Scientist: The target is an archaeal protein containing an AsnC/Lrp transcription regulator ligand binding domain: MEKAYILIGCELGAEGEIVEKIKHMDRVKDARVVYGDYDIVVEAEASTDVQLDNLITKKIRKMEKVRSTMTLGVVS

The starting binder is an antibody Fv: VH: QVQLVQSGAEVKKPGASVKVSCKASGYTSDVNIIHWVRQAPGQGLEWMGRIGLSLGLIKYAPRLQDRVTMTRDTSTSTVYMELSSLRSEDTAVYYCARDDDHPFAYWGQGTTVTVSS VL: DVVMTQSPLSLPVTLGQPASISCKSSQSLLDSDGKTYLNWFQQRPGQSPRRLIYEVSNRDSGVPDRFSGSGSGTDFTLKISRVEAEDVGVYYCMQSLHNPKTFGQGTRLEIK

Here is the predicted structure of the unmutated complex.
Amino acid sequence: MEKAYILIGCELGAEGEIVEKIKHMDRVKDARVVYGDYDIVVEAEASTDVQLDNLITKKIRKMEKVRSTMTLGVVS
Amino acid sequence: QVQLVQSGAEVKKPGASVKVSCKASGYTSDVNIIHWVRQAPGQGLEWMGRIGLSLGLIKYAPRLQDRVTMTRDTSTSTVYMELSSLRSEDTAVYYCARDDDHPFAYWGQGTTVTVSS
Amino acid sequence: DVVMTQSPLSLPVTLGQPASISCKSSQSLLDSDGKTYLNWFQQRPGQSPRRLIYEVSNRDSGVPDRFSGSGSGTDFTLKISRVEAEDVGVYYCMQSLHNPKTFGQGTRLEIK
């Protein structure tokens, strides 16, 4: 089991739209608008590292209005 | 065309460390998971761990986690594997291997590491 | 760790005859996405391993159709319908679902 949190910076005002799209993606456990240096936090969980990498690099990072991401791998 | 080019052969004494490099070239995919696999002379394959070149996510094989370190340089598309406190049983060919959407699609040429007194 | 057990470990074959290699895993390789993460690799003498098959039965590009994979759950088979001289080498099954990733012991295929 591979687990990560993804922090997303997006265009101003796009937070709700992005969260709604991300919530429906496979392997996304939760997505929330947050306060701070990033706008959205995503909780993702996958069986394999390829599945997790594909979610982040091919789906999340390729969304319009997503400007930056930071991925935090879960140790425990 | 995807290529993985590894650094040259190493001869080390017990107790030393070795650092092997793996450079990915001709590669533009978003999936950048690089694994390290070793093969002792006349023996099978042992997975050592993996590192994401893009995402930086690392997983080590539990048997080696106290002695192996994997790092990356995204500007040169290069990953490194360092194995410390070398023993004679670490004598092996060390391979890097890269995923496409499926595991271990491309393999480097291998790097022979010989540990002898 | 998931133990991958291959049989036979040594497989002498007459040119043009079929060959069959068994691989058994100590745990199911079926994921909740409906896919089974069992892979086959070929290592010719003096060369790096080469992926032949992923997800039980999918041949990589450039792999001859005389190679086929089958199986489910914990029991898997690699078949070569007609062995050619270029097929000499060691064949490994590998599971990619559980960490650490683990390989079978290898099956050495030789022409007798």
């Amino acid at each position: 089991m591979e687990k990560a949190y993804i922090l997303i910076g997006c265009e101003l005002g796009a937070e709700g739209e992005i969260v709604e799209k991300i919530k429906h993606m496979d392997r996304v456990k939760d997505a929330r608008v947050v306060y701070g240096d990033y706008d959205i936090v995503v909780e993702a969980e996958a069986s394999t590292d390829v599945q997790l990498d594909n979610l982040i690099t091919k789906k999340i990072r390729k969304m319009e209005k997503v400007r930056s991401t930071m991925t935090l791998g879960v140790v425990s | 065309q995807v290529q993985l080019v590894q650094s040259g052969a190493e001869v080390k004494k017990p107790g030393a460390s070795v650092k092997v490099s793996c450079k990915a070239s001709g590669y533009t995919s978003d999936v950048n998971i690089i694994h390290w696999v070793r093969q002792a002379p006349g023996q099978g394959l042992e997975w050592m761990g993996r590192i994401g070149l893009s995402l930086g996510l690392i997983k080590y094989a539990p048997r080696l986690q106290d002695r192996v370190t994997m790092t990356r340089d995204t500007s040169t598309s290069t990953v490194y594997m360092e194995l410390s406190s070398l023993r004679s049983e670490d004598t092996a060919v060390y391979y890097c291997a890269r995923d496409d959407d499926h595991p271990f699609a491309y393999w480097g040429q291998g790097t022979t590491v010989t540990v002898s007194s | 760790d998931v133990v991958m057990t291959q049989s036979p470990l040594s497989l002498p074959v007459t040119l043009g005859q079929p060959a069959s290699i068994s691989c058994k895993s100590s745990q199911s390789l079926l994921d909740s996405d409906g896919k089974t993460y069992l892979n086959w690799f070929q290592q010719r003498p003096g060369q790096s391993p080469r992926r032949l098959i992923y997800e039980v039965s999918n041949r990589d590009s450039g792999v001859p159709d005389r190679f086929s994979g089958s199986g489910s759950g914990t029991d898997f088979t690699l078949k070569i319908s007609r062995v050619e001289a270029e097929d000499v080498g060691v064949y490994y099954c590998m599971q990619s679902l559980h960490n650490p990733k683990t390989f079978g012991q290898g099956t050495r295929l030789e022409i007798k």

Where do they meet?

Colleague: Mostly along the target helix from Asp49 to Arg61, plus Ser47, Thr48, Glu2, Arg27 and Thr71. Binder residues carry VH or VL, unlabelled residues are the target's, and numbering runs sequentially along each chain. VH covers the helix and pairs VH Arg50 with Glu2 and Asp49, while VL gathers around Ser47, Thr48 and Gln51. All structures and outcomes here are computed predictions and may not reflect real binding.

Scientist: The first step is VH Ser54Arg+Leu55Val, in CDR-H2. The serine hydrogen-bonds to Arg61, and the leucine rests against Asp53, Ile56 and Thr57. Would you keep the variant or drop it?

Colleague: Drop it; predicted binding suffers. VH Arg54 makes a backbone hydrogen bond with Arg61, and VH Val55 touches Ile56 and Thr71. A positive charge near Arg61 may be unfavorable, though either mutation could be responsible.

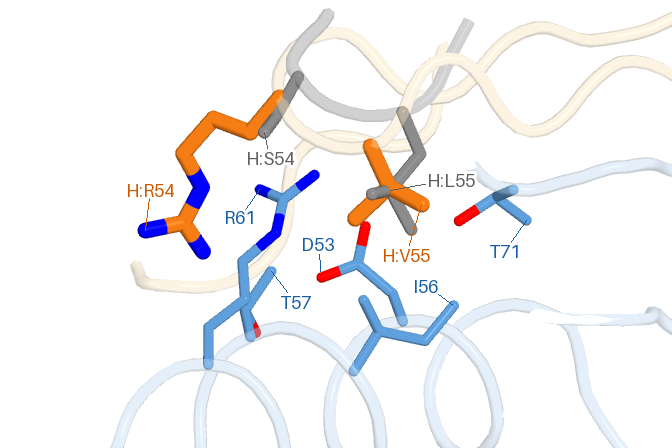
VH Ser54Arg+Leu55Val, with old side chains gray, new ones orange, and target residues including Ile56 and Arg61 blue. In every panel, a dashed line is a polar contact in that particular model; only those that persist from model to model count as bonds in the text.

Scientist: What's the likely effect of VH His35Asn + VL Asp33Glu? The histidine grazes Asp49, while the aspartate, in CDR-L1, forms a salt bridge with Arg27 and a hydrogen bond with Gln51.

Colleague: Likely a gain in binding, so this becomes the parent, the design that further mutations build on. VL Glu33 keeps the salt bridge but loses the hydrogen bond, and VH Asn35 has no consistent target contact. These contacts don't explain the gain.

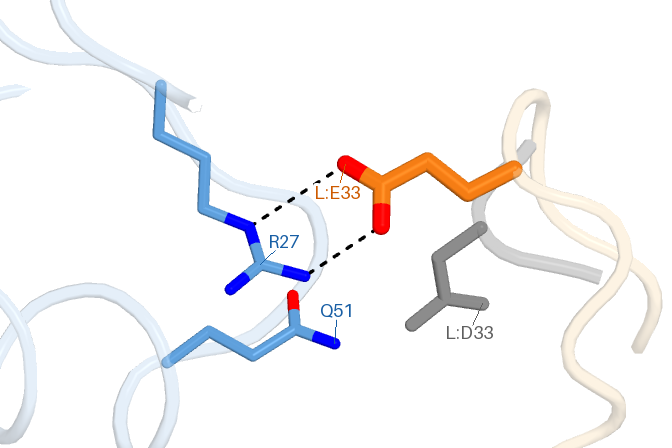
VL Asp33Glu beside target Arg27 and Gln51.

Scientist: In CDR-H3, VH Asp101 hydrogen-bonds to Asn54 and pairs with Lys58. With VH Asp101Arg, is binding increased, decreased or unchanged?

Colleague: Decreased, in the prediction. The arginine puts a positive charge close to Lys58, so an attraction probably turns into a repulsion.

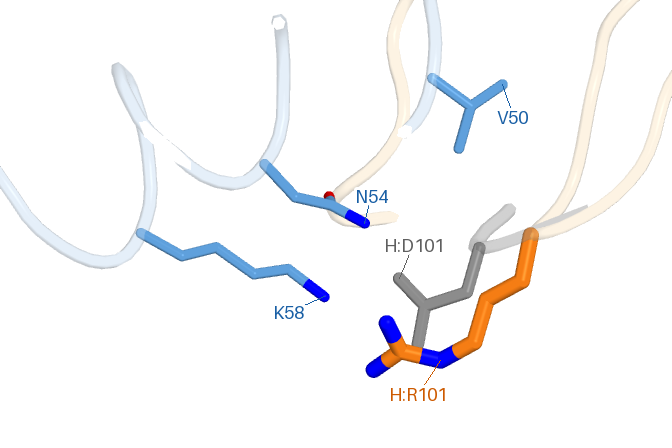
VH Asp101Arg with target Val50, Asn54 and Lys58.

Scientist: In VL Lys35Glu+Asn99Asp, the original lysine brushes Gln51 and the asparagine hydrogen-bonds to Glu2. Keep or drop?

Colleague: Drop it; binding is expected to weaken. VL Glu35 makes no lasting contact, and VL Asp99 sits near the similarly negative Glu2. That repulsion plausibly outweighs a salt bridge gained between VH Asp30 and Lys62.

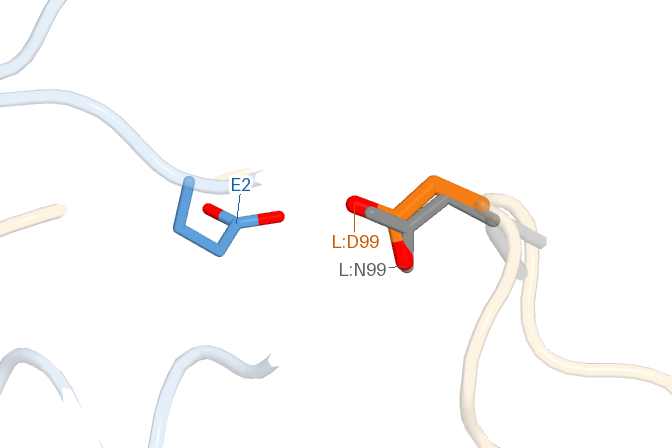
VL Asn99Asp next to target Glu2.

Scientist: VH Ile33 lies against Asp49, Val50 and Asp53, and VL Lys101 forms a salt bridge with Asp49. What should VH Ile33Val + VL Lys101Tyr do?

Colleague: A large loss in binding is predicted. The model cannot place the antibody reliably, so there are no new contacts to read. Removing a charge partner for Asp49 while trimming the packing around it may be too much.

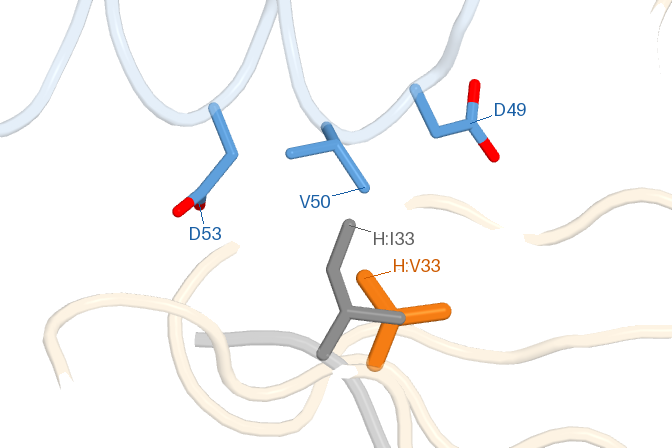
VH Ile33Val with target Asp49, Val50 and Asp53.

Scientist: How would you classify VH Asn32Leu+Ile33Val? It shortens the same isoleucine and replaces an asparagine that only skims Asp53.

Colleague: Predicted binding is decreased. VH Leu32 finds no stable contact, VH Val33 retains only Asp49, and VH Asp101 loses its bridge to Lys58. Thinner packing on the helix is a plausible cause. The milder loss suggests that VL Lys101Tyr contributes in the previous step, though neither step isolates a mutation.

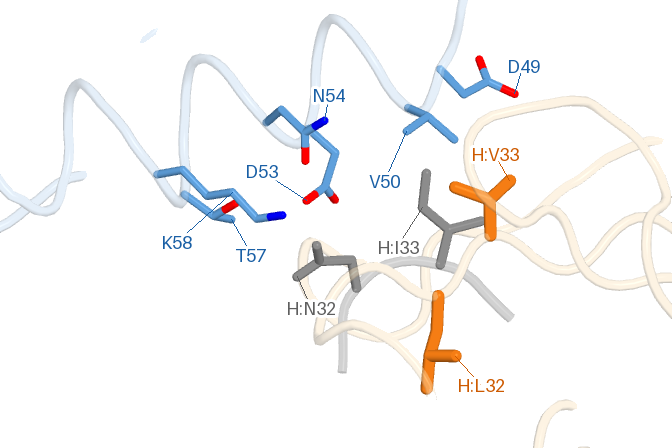
VH Asn32Leu+Ile33Val along the target helix, including Asp49, Val50 and Asp53.

Scientist: Would you keep VH Asn32Thr+Lys59Glu? The asparagine again just reaches Asp53, and the lysine makes a salt bridge with Glu2.

Colleague: Drop it; modelled binding suffers badly, and no dependable arrangement of the complex emerges. Reversing the charge that faces Glu2 is the natural suspect, but the threonine may share the blame.

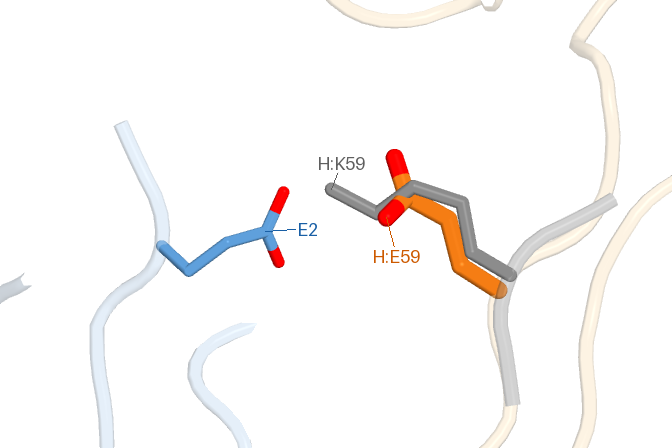
VH Lys59Glu and target Glu2.

Scientist: VL Asp31 sits against Ser47 and hydrogen-bonds to it. What's the likely effect of VL Asp31Leu?

Colleague: Likely a large loss in binding, with the antibody's placement left uncertain. Leucine is similar in shape to aspartate, but its side chain cannot form hydrogen bonds, which suggests that this polar contact helps anchor CDR-L1.

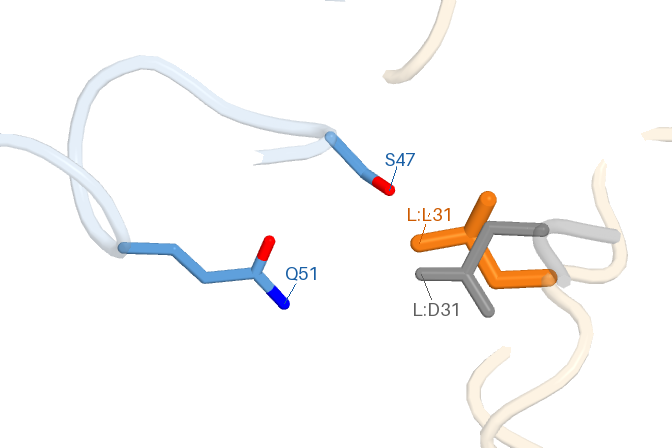
VL Asp31Leu with target Ser47 and Gln51.

Scientist: Take VH Gly52Met + VL Lys35Asn. The glycine, in CDR-H2, has no regular target contact, and the lysine brushes Gln51. Increased, decreased or unchanged?

Colleague: Increased, by prediction, and both mutations enter the parent. VH Met52 lies against Asp49 and Asp53, while VL Asn35 still only brushes Gln51. VH Asp30 gains a bridge to Lys58 and VH Leu57 reaches Gly73, although VH Ile33 and VH Leu55 give up some helix contacts. Methionine probably fills space that glycine leaves empty, but the gain belongs to the pair.

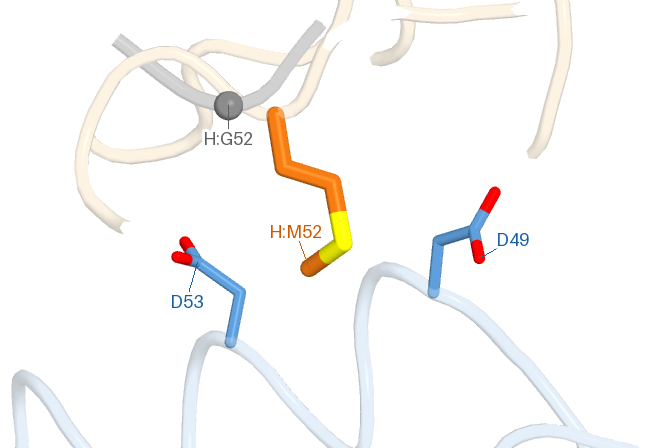
VH Gly52Met beside target Asp49 and Asp53.

Scientist: VH Met52Gly + VL Tyr37Phe takes that methionine away from Asp49 and Asp53, and changes a tyrosine that covers Ser47 and Thr48 and hydrogen-bonds to Gln51. Keep or drop?

Colleague: Drop it; computed binding falls. VH Gly52 offers no firm contact, and the recently gained links to Lys58 and Gly73 go. VL Phe37 still covers Ser47 and Thr48 but lacks the hydroxyl for Gln51. Both the lost packing and the lost hydrogen bond could matter.

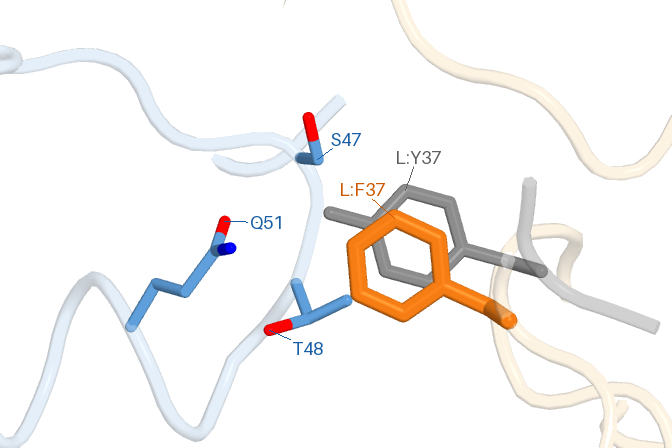
VL Tyr37Phe with target Ser47, Thr48 and Gln51.

Scientist: In the parent, VH Leu55 leans on Ile56. What do you expect from VH Leu55Val alone?

Colleague: A predicted gain in binding, making this the new parent. Valine keeps the Ile56 contact, and VH Met52 now also reaches the target's Leu52. The shorter side chain may let the methionine settle closer. The first step includes this mutation too, but with VH Arg54 and without the methionine, so context seems to matter.

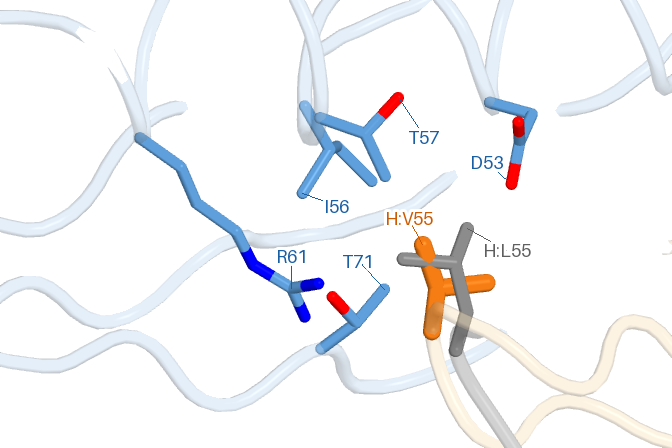
VH Leu55Val among target Asp53, Ile56, Thr57, Arg61 and Thr71.

Scientist: Classify VL Tyr37Ser+Leu97His. The tyrosine contacts Ser47, Thr48 and Gln51; the leucine, in CDR-L3, touches Ser47 and shares a backbone hydrogen bond with Met1.

Colleague: Expected binding is decreased. VL Ser37 hardly reaches Thr48. VL His97 keeps the backbone bond but loses Ser47, and VL Asn99 loses its bond to the Met1 backbone. Together the mutations seem to uncover the loop leading into the helix.

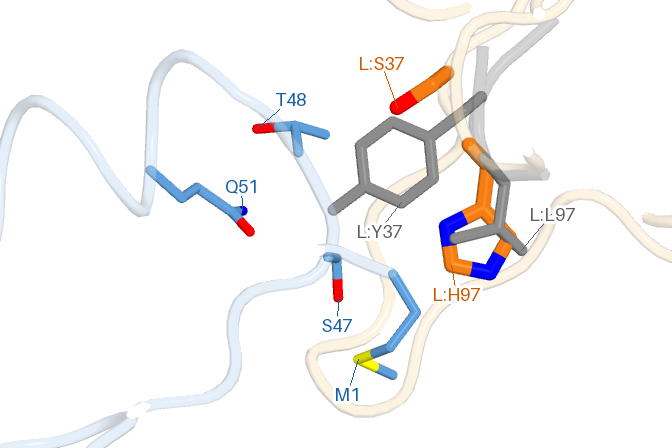
VL Tyr37Ser+Leu97His with target Met1, Ser47, Thr48 and Gln51.

Scientist: Would you keep VL Asn35Glu+Ser96Arg? Both original residues make only glancing contacts, the asparagine with Gln51 and the serine with Ser47 and Thr48.

Colleague: Drop it; binding is predicted to suffer. VL Glu35 has no persistent contact, VL Arg96 merely grazes Thr48 and Val50, and VL Asn99 again loses Met1. The bulky arginine may disturb CDR-L3, though the contacts don't settle the cause.

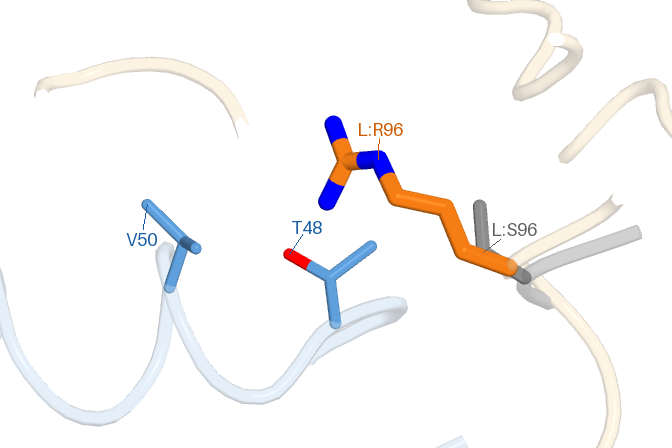
VL Ser96Arg near target Thr48 and Val50.

Scientist: What's the likely effect of VH Val55Arg, replacing the valine that rests on Ile56?

Colleague: Likely a large loss in binding. The arginine touches Thr71 but brings its charge close to Arg61. VH Ser54 trades its backbone bond with Arg61 for a hydrogen bond to Asp53, and VH Met52 loses Asp53. Repulsion and the missing hydrophobic contact probably unsettle the loop.

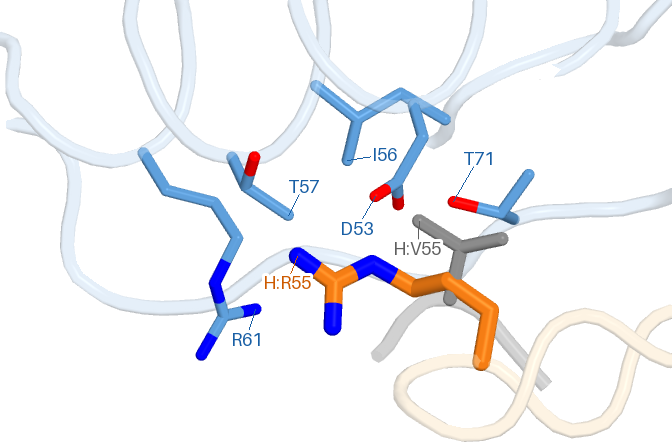
VH Val55Arg with target residues including Ile56, Arg61 and Thr71.

Scientist: VH Val31 touches Val50, and VH Met52 spans Asp49, Leu52 and Asp53. Does VH Val31Ala+Met52Thr leave binding increased, decreased or unchanged?

Colleague: Sharply decreased, according to the model. VH Ala31 only skims Asp53 and Lys58, and VH Thr52 scarcely reaches Asp53. The bridge from VH Asp30 to Lys58 also goes. Both replacements appear too short to preserve the packing on the helix.

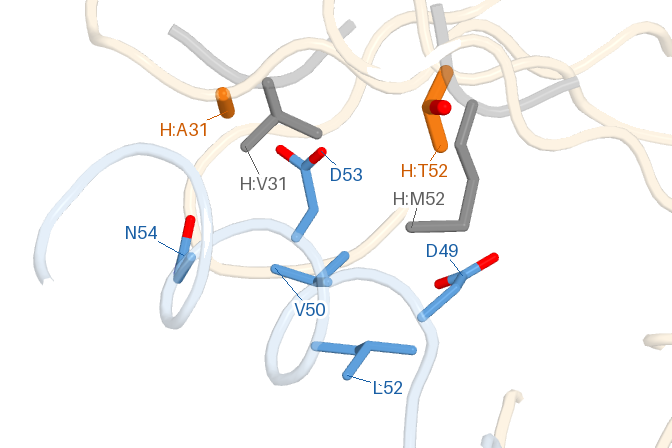
VH Val31Ala+Met52Thr facing target Asp49, Val50, Leu52, Asp53 and Asn54.

Scientist: VH Met52Ser+Val55Leu changes the methionine on Asp49, Leu52 and Asp53, and the valine on Ile56. Keep or drop?

Colleague: Drop it; modelled binding weakens. VH Ser52 hydrogen-bonds to Asp53, and VH Leu55 touches Asp53, Ile56 and Thr57, but backbone bonds with Arg61 and Met1 disappear elsewhere. A small polar residue may be a poor substitute for methionine's packing, and the leucine undoes an earlier favorable mutation.

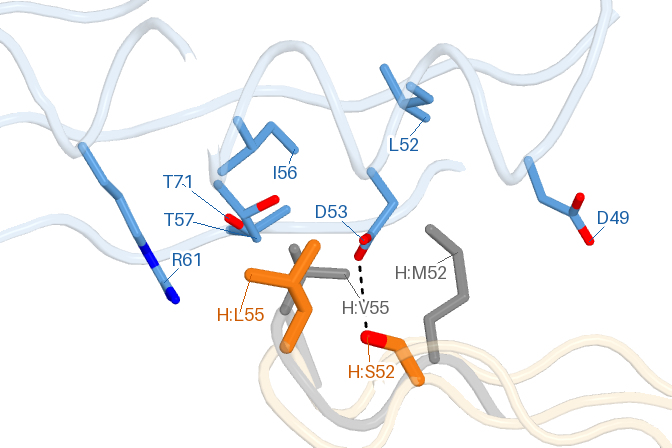
VH Met52Ser+Val55Leu with target residues including Leu52, Asp53 and Ile56.

Scientist: What would VH Val55Ile + VL Glu33His do? The valine contacts Ile56, and the glutamate pairs with Arg27.

Colleague: Likely no real change in binding, so the parent stays. VH Ile55 touches Ile56 and Thr71. VL His33 gives up the salt bridge but lies against Asp26 and Arg27 and hydrogen-bonds to Asp26. Both may be reasonable substitutes, or their effects may cancel.

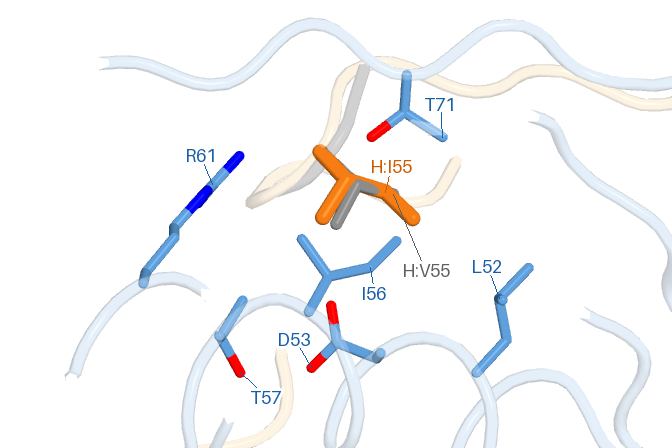
VH Val55Ile with target residues including Ile56 and Thr71.

Scientist: How would you classify VH Met52Phe+Val55Asn, again replacing the methionine across Asp49, Leu52 and Asp53 and the valine against Ile56?

Colleague: Predicted binding is decreased. VH Phe52 reaches the same residues as methionine, but VH Asn55 makes only faint contact with Ile56, Arg61 and Thr71, and VH Asp30 loses its bridge to Lys58. Poorer hydrophobic contact with Ile56 is a plausible reason, though the rigid aromatic ring could also contribute.

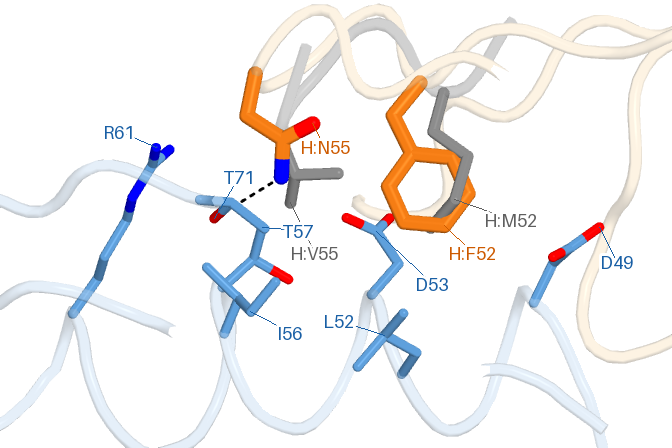
VH Met52Phe+Val55Asn with target residues including Asp49, Leu52, Asp53 and Ile56.

Scientist: Which design comes out best overall?

Colleague: The one carrying VH His35Asn+Gly52Met+Leu55Val and VL Asp33Glu+Lys35Asn. Its interface is modelled with confidence, and it is predicted to bind far better than the starting antibody: VH: QVQLVQSGAEVKKPGASVKVSCKASGYTSDVNIINWVRQAPGQGLEWMGRIMLSVGLIKYAPRLQDRVTMTRDTSTSTVYMELSSLRSEDTAVYYCARDDDHPFAYWGQGTTVTVSS VL: DVVMTQSPLSLPVTLGQPASISCKSSQSLLDSEGNTYLNWFQQRPGQSPRRLIYEVSNRDSGVPDRFSGSGSGTDFTLKISRVEAEDVGVYYCMQSLHNPKTFGQGTRLEIK

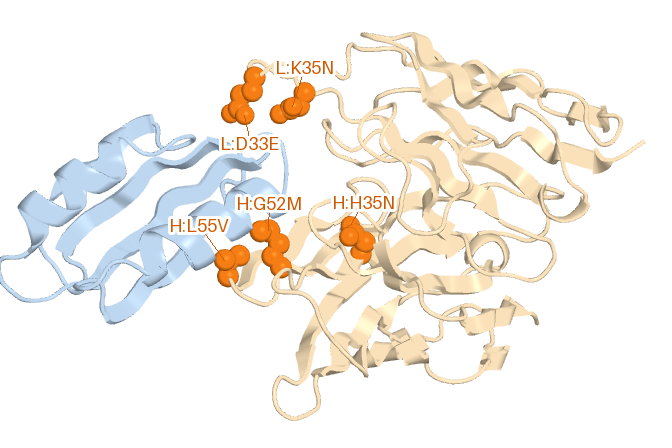
The whole final complex, with the target pale blue, the binder pale orange and side chains that differ from the start as orange spheres.

Scientist: So what does this target want from a binder?

Colleague: The predictions favor well-fitted hydrophobic side chains along the helix: VH Val31 and VH Ile33 on Val50, a long, flexible VH Met52 reaching the target's Leu52, and a compact, branched VH Val55 on Ile56, where isoleucine may also serve.

Around that patch they favor complementary charges, with VH Arg50, VH Lys59 and VL Lys101 facing the acidic Glu2 and Asp49, and aspartates at VH 30 and VH 101 toward Lys58. At the start of the helix, they favor a hydrogen-bonding VL Asp31 for Ser47 and the ring and hydroxyl of VL Tyr37 for Thr48 and Gln51. The salt bridge to Arg27 looks replaceable.

They disfavor positive charges near Lys58 or Arg61, negative charges near Glu2, leucine at VL 31, and smaller residues at VH 33, VH 52 or VL 37. The evidence is clearest at VH 55, VH 101 and VL 31, where single mutations isolate the effect; the rest is inferred from paired mutations and modelled contacts.